The binder covers a surface of the ThiamineS protein where a C-terminal tail, rich in proline and glycine, emerges beside an exposed tryptophan and short helical stretches. The patch is largely nonpolar, with arginines at its rim.

Target sequence: MASDPGENRSSATPVTVRFWAAARAAAGVTEAGVSAATVGEARAELVRRIPDLEPLLPLCSVLVDGVRADVDHPLTPGSVIEVLPPFAGG

Starting antibody Fv: VH: EVQLVESGPGLVQPSQSLSITCTVSGFSLTSNNVHWVRQSPGKGLEWLGVIIPGSFTHYNAAFISRLSITKDNSKSQVFFKMNSLQPNDTAVYYCDRMDDDSYGFAYWGQGTLVTVSA VL: DVLMTQSPLSLPVSLGDQASISCRSSQTVFIRDGDTMLEWYLQKPGQSPKLLIYKASNRAYGVPDRFSGSGSGTDFTLKISRVEAEDLGVYYCFQQDPDLLTFGGGTKLEIK

Here is the predicted structure of the unmutated complex.
């Protein structure tokens, strides 16, 4: 009935991560499926699976279903995360 | 102020490699991308590739088999190398930086003409 | 591949005329954060291209208000309300798909 903090996180959901440009080259694939509750959790899982992404992902911007997102952004079933390397500096 | 300056060989023989250095000032290569664009009579303006922070790269698929972009952050230099040049690679080669807000190429080098003898 | 087709290839004008240049993309131009990633550049003889318009309709710094960009999807237009001598040169449209950045073939604006 009542949930504790960890139970919401245990509801990880299947999402698709799509890699663009230099991120696709580093990932070695165009897309990857992950099960995660937030963008941050999806990123951690991707780094475990594909260690070459670790130095690159902090440089990238992330869209969830077309909307810019940060690490705390929640994911819903069927969400598409797009990983975009920086176009400009900053 | 932001500046980019290309330095290249001028003349290249067929089948040789092209090396161009882009020296930048007014911004850091540790936090900024540098793009390469060329302009030729036959193909006009063509985007060739980009190097981003961490030395990750992305290339135009038409050039990926013979193009390599690297950099030295401490020297503020980006290095462009293209192998197996042919006469239709004759072009003015530019290094470019995008503006942070517009994402447009607001900063162009003066370009360096590379001629591949026929 | 995203092919950018400009028309006309050459546009002869008299000073003071209105000019209109068309750019057509082979597929819908990429949208990033709600912005259509389409640009216009002017290259004057002997110079590097200079950014005029970004995100389809925004004028770059220092660009006079006689320049305006419009369009969406696949069809885009650059208009110059009163052509001045400093406007002569070649105009290029440009699209920014994250994987491949593509210029149009150019439109030469020249005196009749």
């Amino acid at each position: 009935m009542a949930s504790d903090p960890g139970e919401n996180r245990s509801s990880a959901t299947p999402v698709t991560v799509r890699f663009w440009a230099a991120a696709r080259a580093a990932a070695g694939v165009t897309e990857a499926g992950v099960s995660a509750a937030t963008v941050g959790e999806a990123r951690a899982e991707l780094v475990r699976r594909i260690p070459d992404l670790e130095p690159l992902l902090p440089l990238c911007s992330v869209l969830v279903d077309g909307v810019r997102a940060d690490v705390d952004h929640p994911l819903t079933p069927g969400s598409v995360i797009e990983v975009l390397p920086p176009f400009a500096g900053g | 102020e932001v500046q980019l300056v290309e330095s290249g060989p001028g003349l290249v023989q067929p089948s040789q490699s092209l090396s161009i250095t882009c020296t930048v000032s007014g911004f850091s290569l540790t936090s900024n991308n540098v793009h390469w664009v060329r302009q030729s009579p036959g193909k006009g303006l063509e985007w060739l590739g980009v190097i981003i922070p961490g030395s990750f790269t992305h290339y135009n698929a038409a050039f990926i088999s013979r193009l390599s972009i690297t950099k030295d952050n401490s020297k503020s230099q980006v290095f462009f190398k293209m192998n197996s040049l042919q006469p239709n690679d004759t072009a003015v080669y530019y290094c470019d930086r995008m503006d942070d807000d517009s994402y447009g190429f607001a900063y162009w080098g003066q370009g360096t003409l590379v001629t591949v003898s026929a | 591949d995203v092919l950018m087709t400009q028309s006309p290839l050459s546009l002869p004008v008299s000073l003071g005329d209105q000019a209109s240049i068309s750019c057509r993309s082979s597929q819908t131009v990429f949208i990033r954060d709600g912005d259509t990633m389409l640009e216009w550049y002017l290259q004057k003889p002997g110079q590097s291209p200079k950014l005029l318009i970004y995100k389809a309709s925004n004028r770059a710094y220092g660009v006079p208000d006689r320049f305006s960009g419009s369009g969406s999807g696949t069809d885009f237009t650059l208009k110059i309300s009163r052509v001045e001598a400093e406007d002569l040169g070649v105009y290029y449209c440009f699209q920014q798909d994250p994987d491949l950045l593509t210029f149009g073939g150019g439109t030469k604006l020249e005196i009749k």

Binder residues carry H: for the heavy chain or L: for the light, numbered sequentially along each chain; target residues have no prefix. All structures here are computed, and each outcome reflects a predicted interface rather than a measured affinity. Every candidate is built on, and compared with, the best design so far, called the working design.

We begin with H:Asp100→Glu in CDR-H3, where the aspartate only grazes Ala88, Gly89 and Gly90 of the tail. Predicted binding is essentially unchanged. Glutamate brushes Ala88 and Gly89, and its extra length apparently finds nothing to grip.

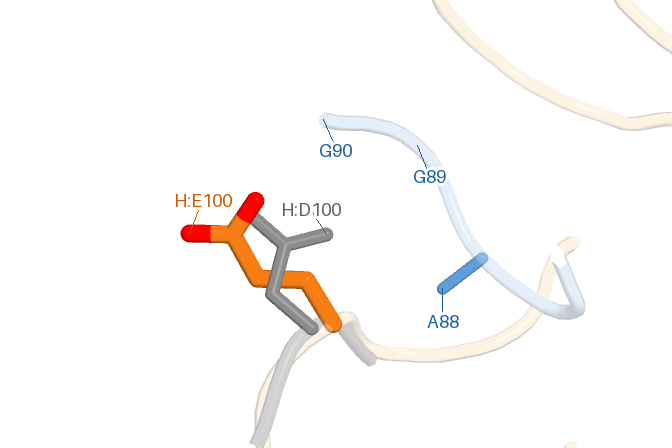
H:Asp100→Glu near Ala88, Gly89 and Gly90, with the old side chain gray, the new one orange and target residues blue. Here and below, any dashes link polar atoms that lie close in one sampled model; a bond that most other predictions lack is treated as absent in the text.

H:Tyr103→Phe removes the hydroxyl from a CDR-H3 ring that rests against Ala88. The candidate is expected to bind about as well as before. Phenylalanine keeps that contact, suggesting that the hydroxyl contributes little.

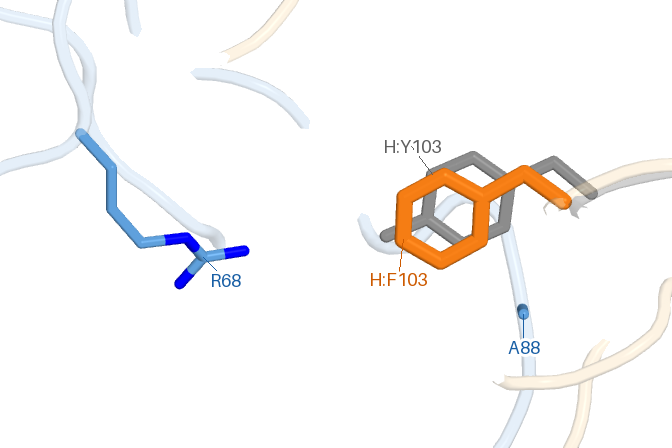
H:Tyr103→Phe with Arg68 and Ala88.

H:Asp100→Ser puts a small, neutral residue in place of the aspartate that skims the tail. Predicted binding stays level. Serine still grazes Ala88 and Gly89, so the charge seems dispensable. Elsewhere, L:Asp33 gains a hydrogen bond to the Arg68 backbone, without evident benefit.

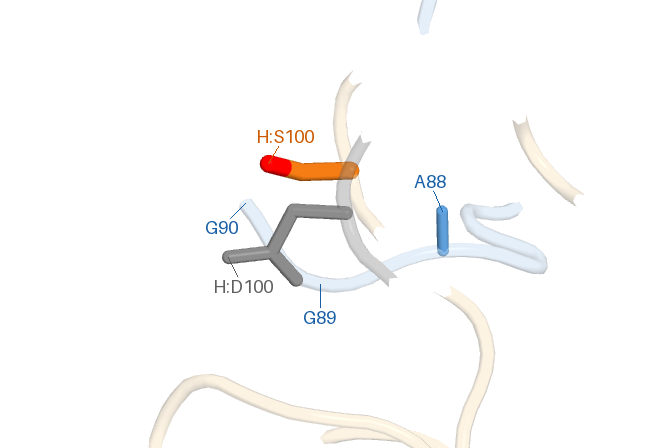
H:Asp100→Ser beside Ala88, Gly89 and Gly90.

In CDR-H2, H:Phe56→Asp replaces a ring lying against the helical residues Pro55 and Leu56. This candidate is expected to be a far weaker binder. The model cannot place it reliably on the target, so its contacts are unknown. A carboxylate is probably a poor cover for this greasy patch, since burying it sheds water without supplying a partner.

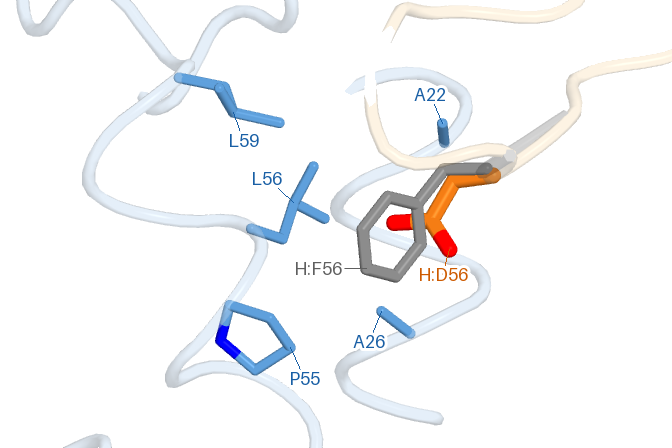
H:Phe56→Asp laid onto the earlier pose, with Ala22, Ala26, Pro55, Leu56 and Leu59.

H:Ile52→Met, in the same loop, exchanges a branched side chain touching Pro86 for a longer, flexible one. There is little change in predicted binding. Methionine reaches Pro85 as well, and L:Asp33 packs against Arg68 and bonds to its backbone, but H:His58 loses touch with Ala22. Either hydrophobic residue seems to suit the prolines.

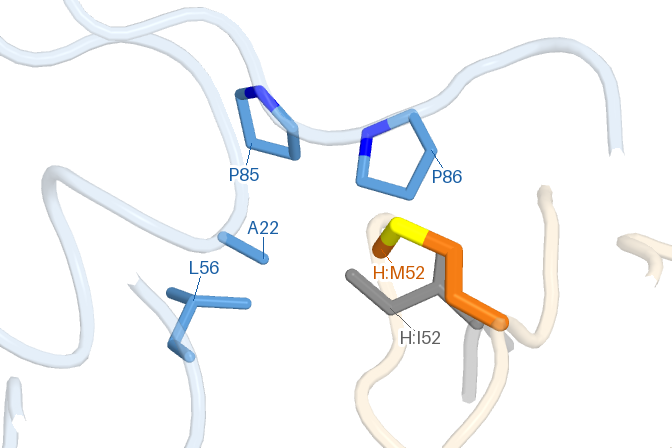
H:Ile52→Met with Ala22, Leu56, Pro85 and Pro86.

H:Asn33→Asp introduces a charge in CDR-H1, where the asparagine hydrogen-bonds to the backbone of Pro86 and Phe87. Predicted binding holds steady. Aspartate gives up those bonds and leans on Phe87, which gains contact with H:His35 and H:Val50 while losing L:Pro98. The rearranged packing may offset the lost bonds.

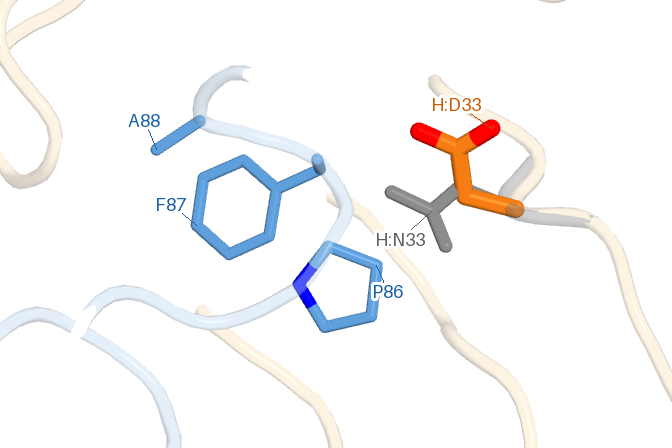
H:Asn33→Asp next to Pro86, Phe87 and Ala88.

H:Phe56→Gly removes the side chain covering Pro55 and Leu56. Predicted binding is sharply reduced, and no trustworthy pose emerges. Glycine adds no charge, so the likeliest cause shared with the aspartate candidate is loss of the ring's hydrophobic packing.

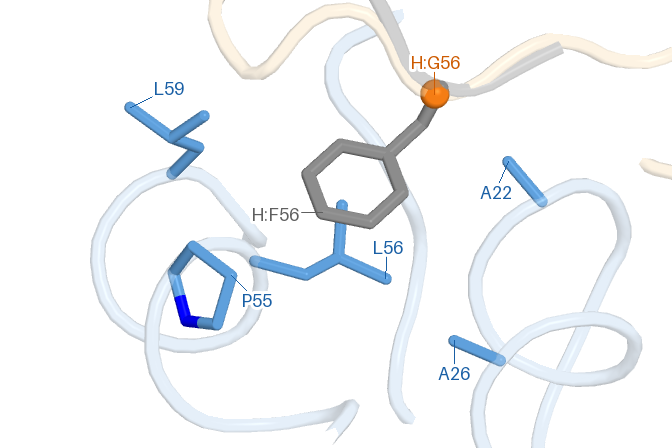
H:Phe56→Gly with Ala22, Ala26, Pro55, Leu56 and Leu59.

On the light chain, L:Arg32→Asn alters a CDR-L1 residue that hydrogen-bonds to Ser61, packs against Leu84 and Phe87, and lies close to the like charge of Arg68. The result is expected to be a stronger binder and becomes the working design. Asparagine keeps only the Phe87 contact, which L:Pro98 loses, while L:Asp33 packs against Arg68 and bonds to its backbone. Those L:Asp33 contacts also appear with H:Ile52→Met, to no net effect, so relief of repulsion from Arg68 is the more plausible explanation.

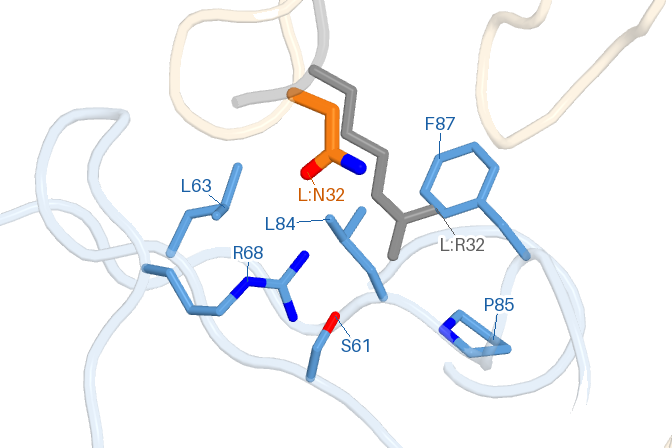
L:Arg32→Asn among Ser61, Leu63, Arg68, Leu84, Pro85 and Phe87.

H:Asp100→Glu is now tried on this background, where the aspartate lightly touches Ala88 and Gly89. Predicted binding is unchanged. Glutamate also brushes Gly90, while H:Asn32 loses its contact with Gly89. This position seems too peripheral to distinguish among the side chains tried.

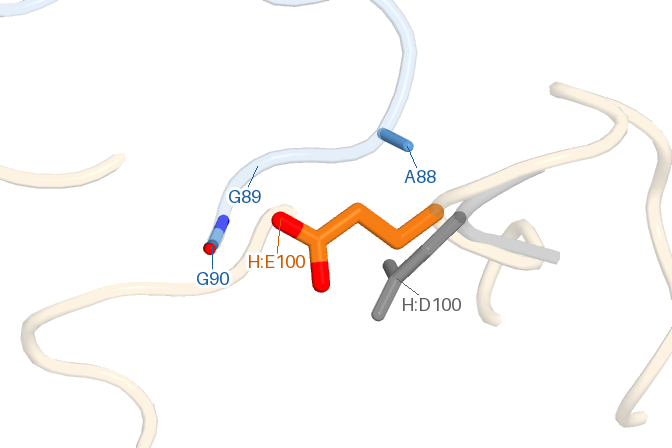
H:Asp100→Glu alongside Ala88, Gly89 and Gly90.

H:Asn33→Arg puts a long, positive side chain where asparagine bonds to the Pro86 and Phe87 backbone. A much weaker binder is expected, and the model finds no convincing placement for it. Since aspartate is tolerated without those bonds, arginine's bulk or charge is the likelier problem.

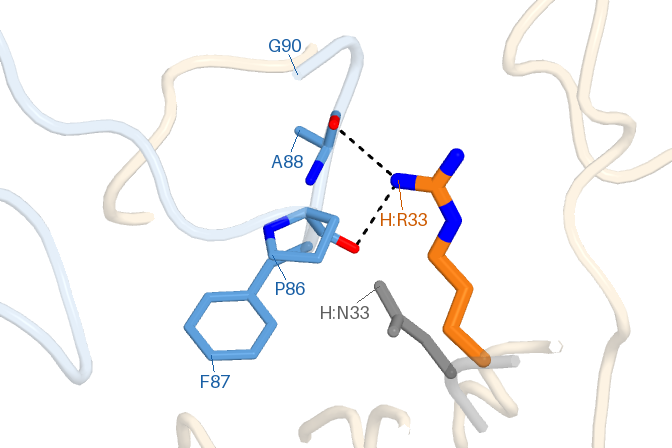
H:Asn33→Arg with Pro86, Phe87, Ala88 and Gly90.

L:Asp99→Glu lengthens a CDR-L3 residue that rests on Trp20, hydrogen-bonds to the Ala21 backbone and forms a salt bridge with Arg24. Predicted binding is reduced. Glutamate makes all the same interactions, so the contacts do not explain the drop. Its longer chain may need a strained conformation to reach the same partners.

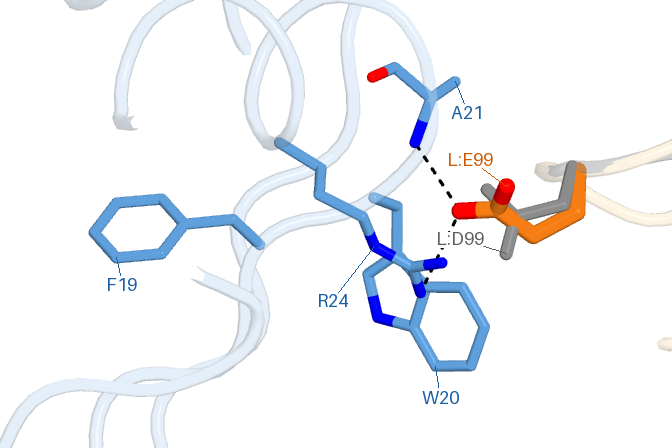
L:Asp99→Glu with Phe19, Trp20, Ala21 and Arg24.

H:Asn33→Leu swaps the amide that bonds to Pro86 and Phe87 for a hydrocarbon of similar size. The candidate is predicted to bind about equally well. Leucine packs against Pro86, Phe87 and Ala88, while L:Asn32 loses contact with Phe87. With asparagine, aspartate and leucine all accepted, compactness appears to matter more here than polarity.

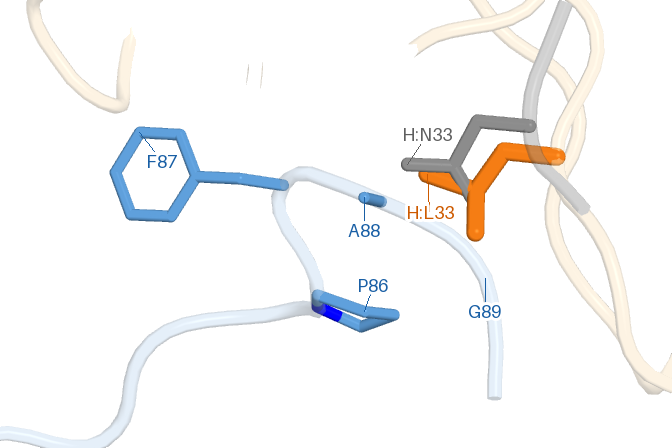
H:Asn33→Leu against Pro86, Phe87, Ala88 and Gly89.

Next door, H:Asn32→Tyr places an aromatic ring at a CDR-H1 position that touches Gly89. Predicted binding is improved, and the substitution joins L:Arg32→Asn in the working design. Tyrosine itself only skims Ala88 and Gly89, but H:Asn33 now packs against Ala88 and forms a backbone-to-backbone hydrogen bond with it. The benefit may be indirect, with the ring settling the loop against the tail.

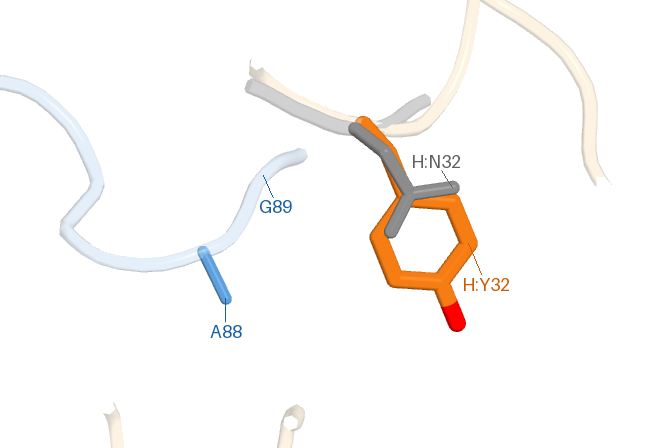
H:Asn32→Tyr near Ala88 and Gly89.

H:Tyr103→Glu trades a ring, now lying against both Phe87 and Ala88, for an acid. The candidate is expected to be a weaker binder. Glutamate keeps Phe87 but loses Ala88, and H:Ile52 comes away from Pro86. As phenylalanine serves about as well as tyrosine, this part of the tail probably prefers a broad, uncharged face.

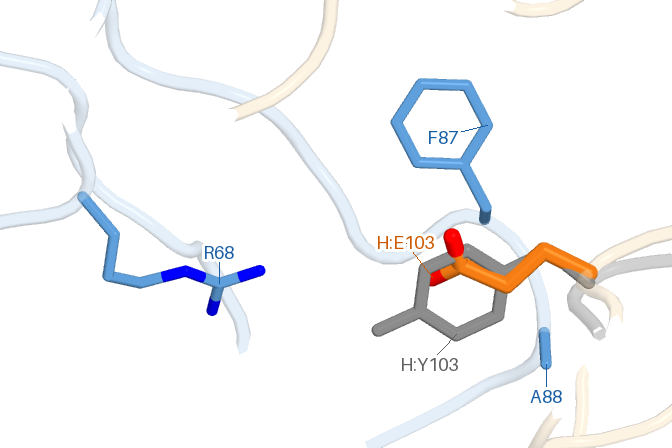
H:Tyr103→Glu with Arg68, Phe87 and Ala88.

L:Asn32→Glu brings a negative charge to the residue touching Phe87. Predicted binding falls. Glutamate retains that contact but forms no salt bridge with Arg68, and the contacts offer no clear cause. Asparagine outperforms both arginine and glutamate, perhaps because a short, neutral side chain sits more easily beside the phenyl ring.

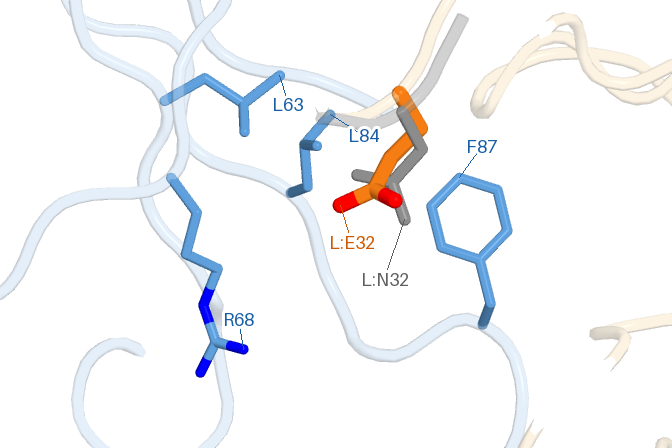
L:Asn32→Glu with Leu63, Arg68, Leu84 and Phe87.

H:His58→Thr shrinks a CDR-H2 residue that rests against Ala21. Predicted binding improves, and the substitution is kept. Threonine preserves the packing and adds a hydrogen bond to the Ala22 backbone. Alanines leave their backbone accessible, which probably suits a short side chain bearing both a methyl and a hydroxyl.

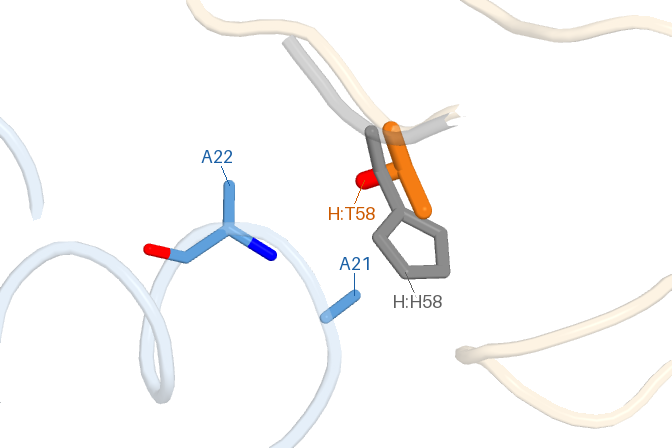
H:His58→Thr beside Ala21 and Ala22.

The best design overall carries L:Arg32→Asn + H:Asn32→Tyr + H:His58→Thr. Its interface is modelled with confidence, and it is expected to be a far stronger binder than the starting antibody.

Final sequence: VH: EVQLVESGPGLVQPSQSLSITCTVSGFSLTSYNVHWVRQSPGKGLEWLGVIIPGSFTTYNAAFISRLSITKDNSKSQVFFKMNSLQPNDTAVYYCDRMDDDSYGFAYWGQGTLVTVSA VL: DVLMTQSPLSLPVSLGDQASISCRSSQTVFINDGDTMLEWYLQKPGQSPKLLIYKASNRAYGVPDRFSGSGSGTDFTLKISRVEAEDLGVYYCFQQDPDLLTFGGGTKLEIK

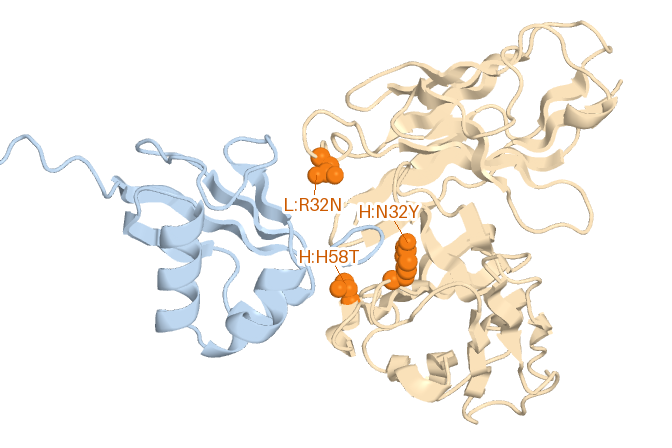
The whole final complex, with the target pale blue, the binder pale orange and the substituted side chains as orange spheres.

The predictions favor a binder that holds the tail by both packing and backbone hydrogen bonds. H:Ser31 and H:Asn33 supply the bonds, while H:Ile52, H:Met98 and H:Tyr103 cover Pro86 through Ala88. From the other side, L:Phe30, L:Asn32, L:Met37 and L:Gln96 gather around Phe87. The preferred side chains are compact at H:33, hydrophobic at H:52, aromatic at H:103 and short and neutral at L:32, with tyrosine at H:32. H:100 accepts each small or acidic residue tried.

Beyond the tail, the predictions favor H:Phe56 over Pro55, Leu56 and Leu59, threonine at H:58 to reach the Ala22 backbone, and aspartate at L:99 to engage Trp20, Ala21 and Arg24. Above all, they argue against losing the ring at H:56 or putting arginine at H:33. They also disfavor arginine at L:32 and glutamate at L:32, L:99 or H:103: arginines on the target do not make every nearby acid useful.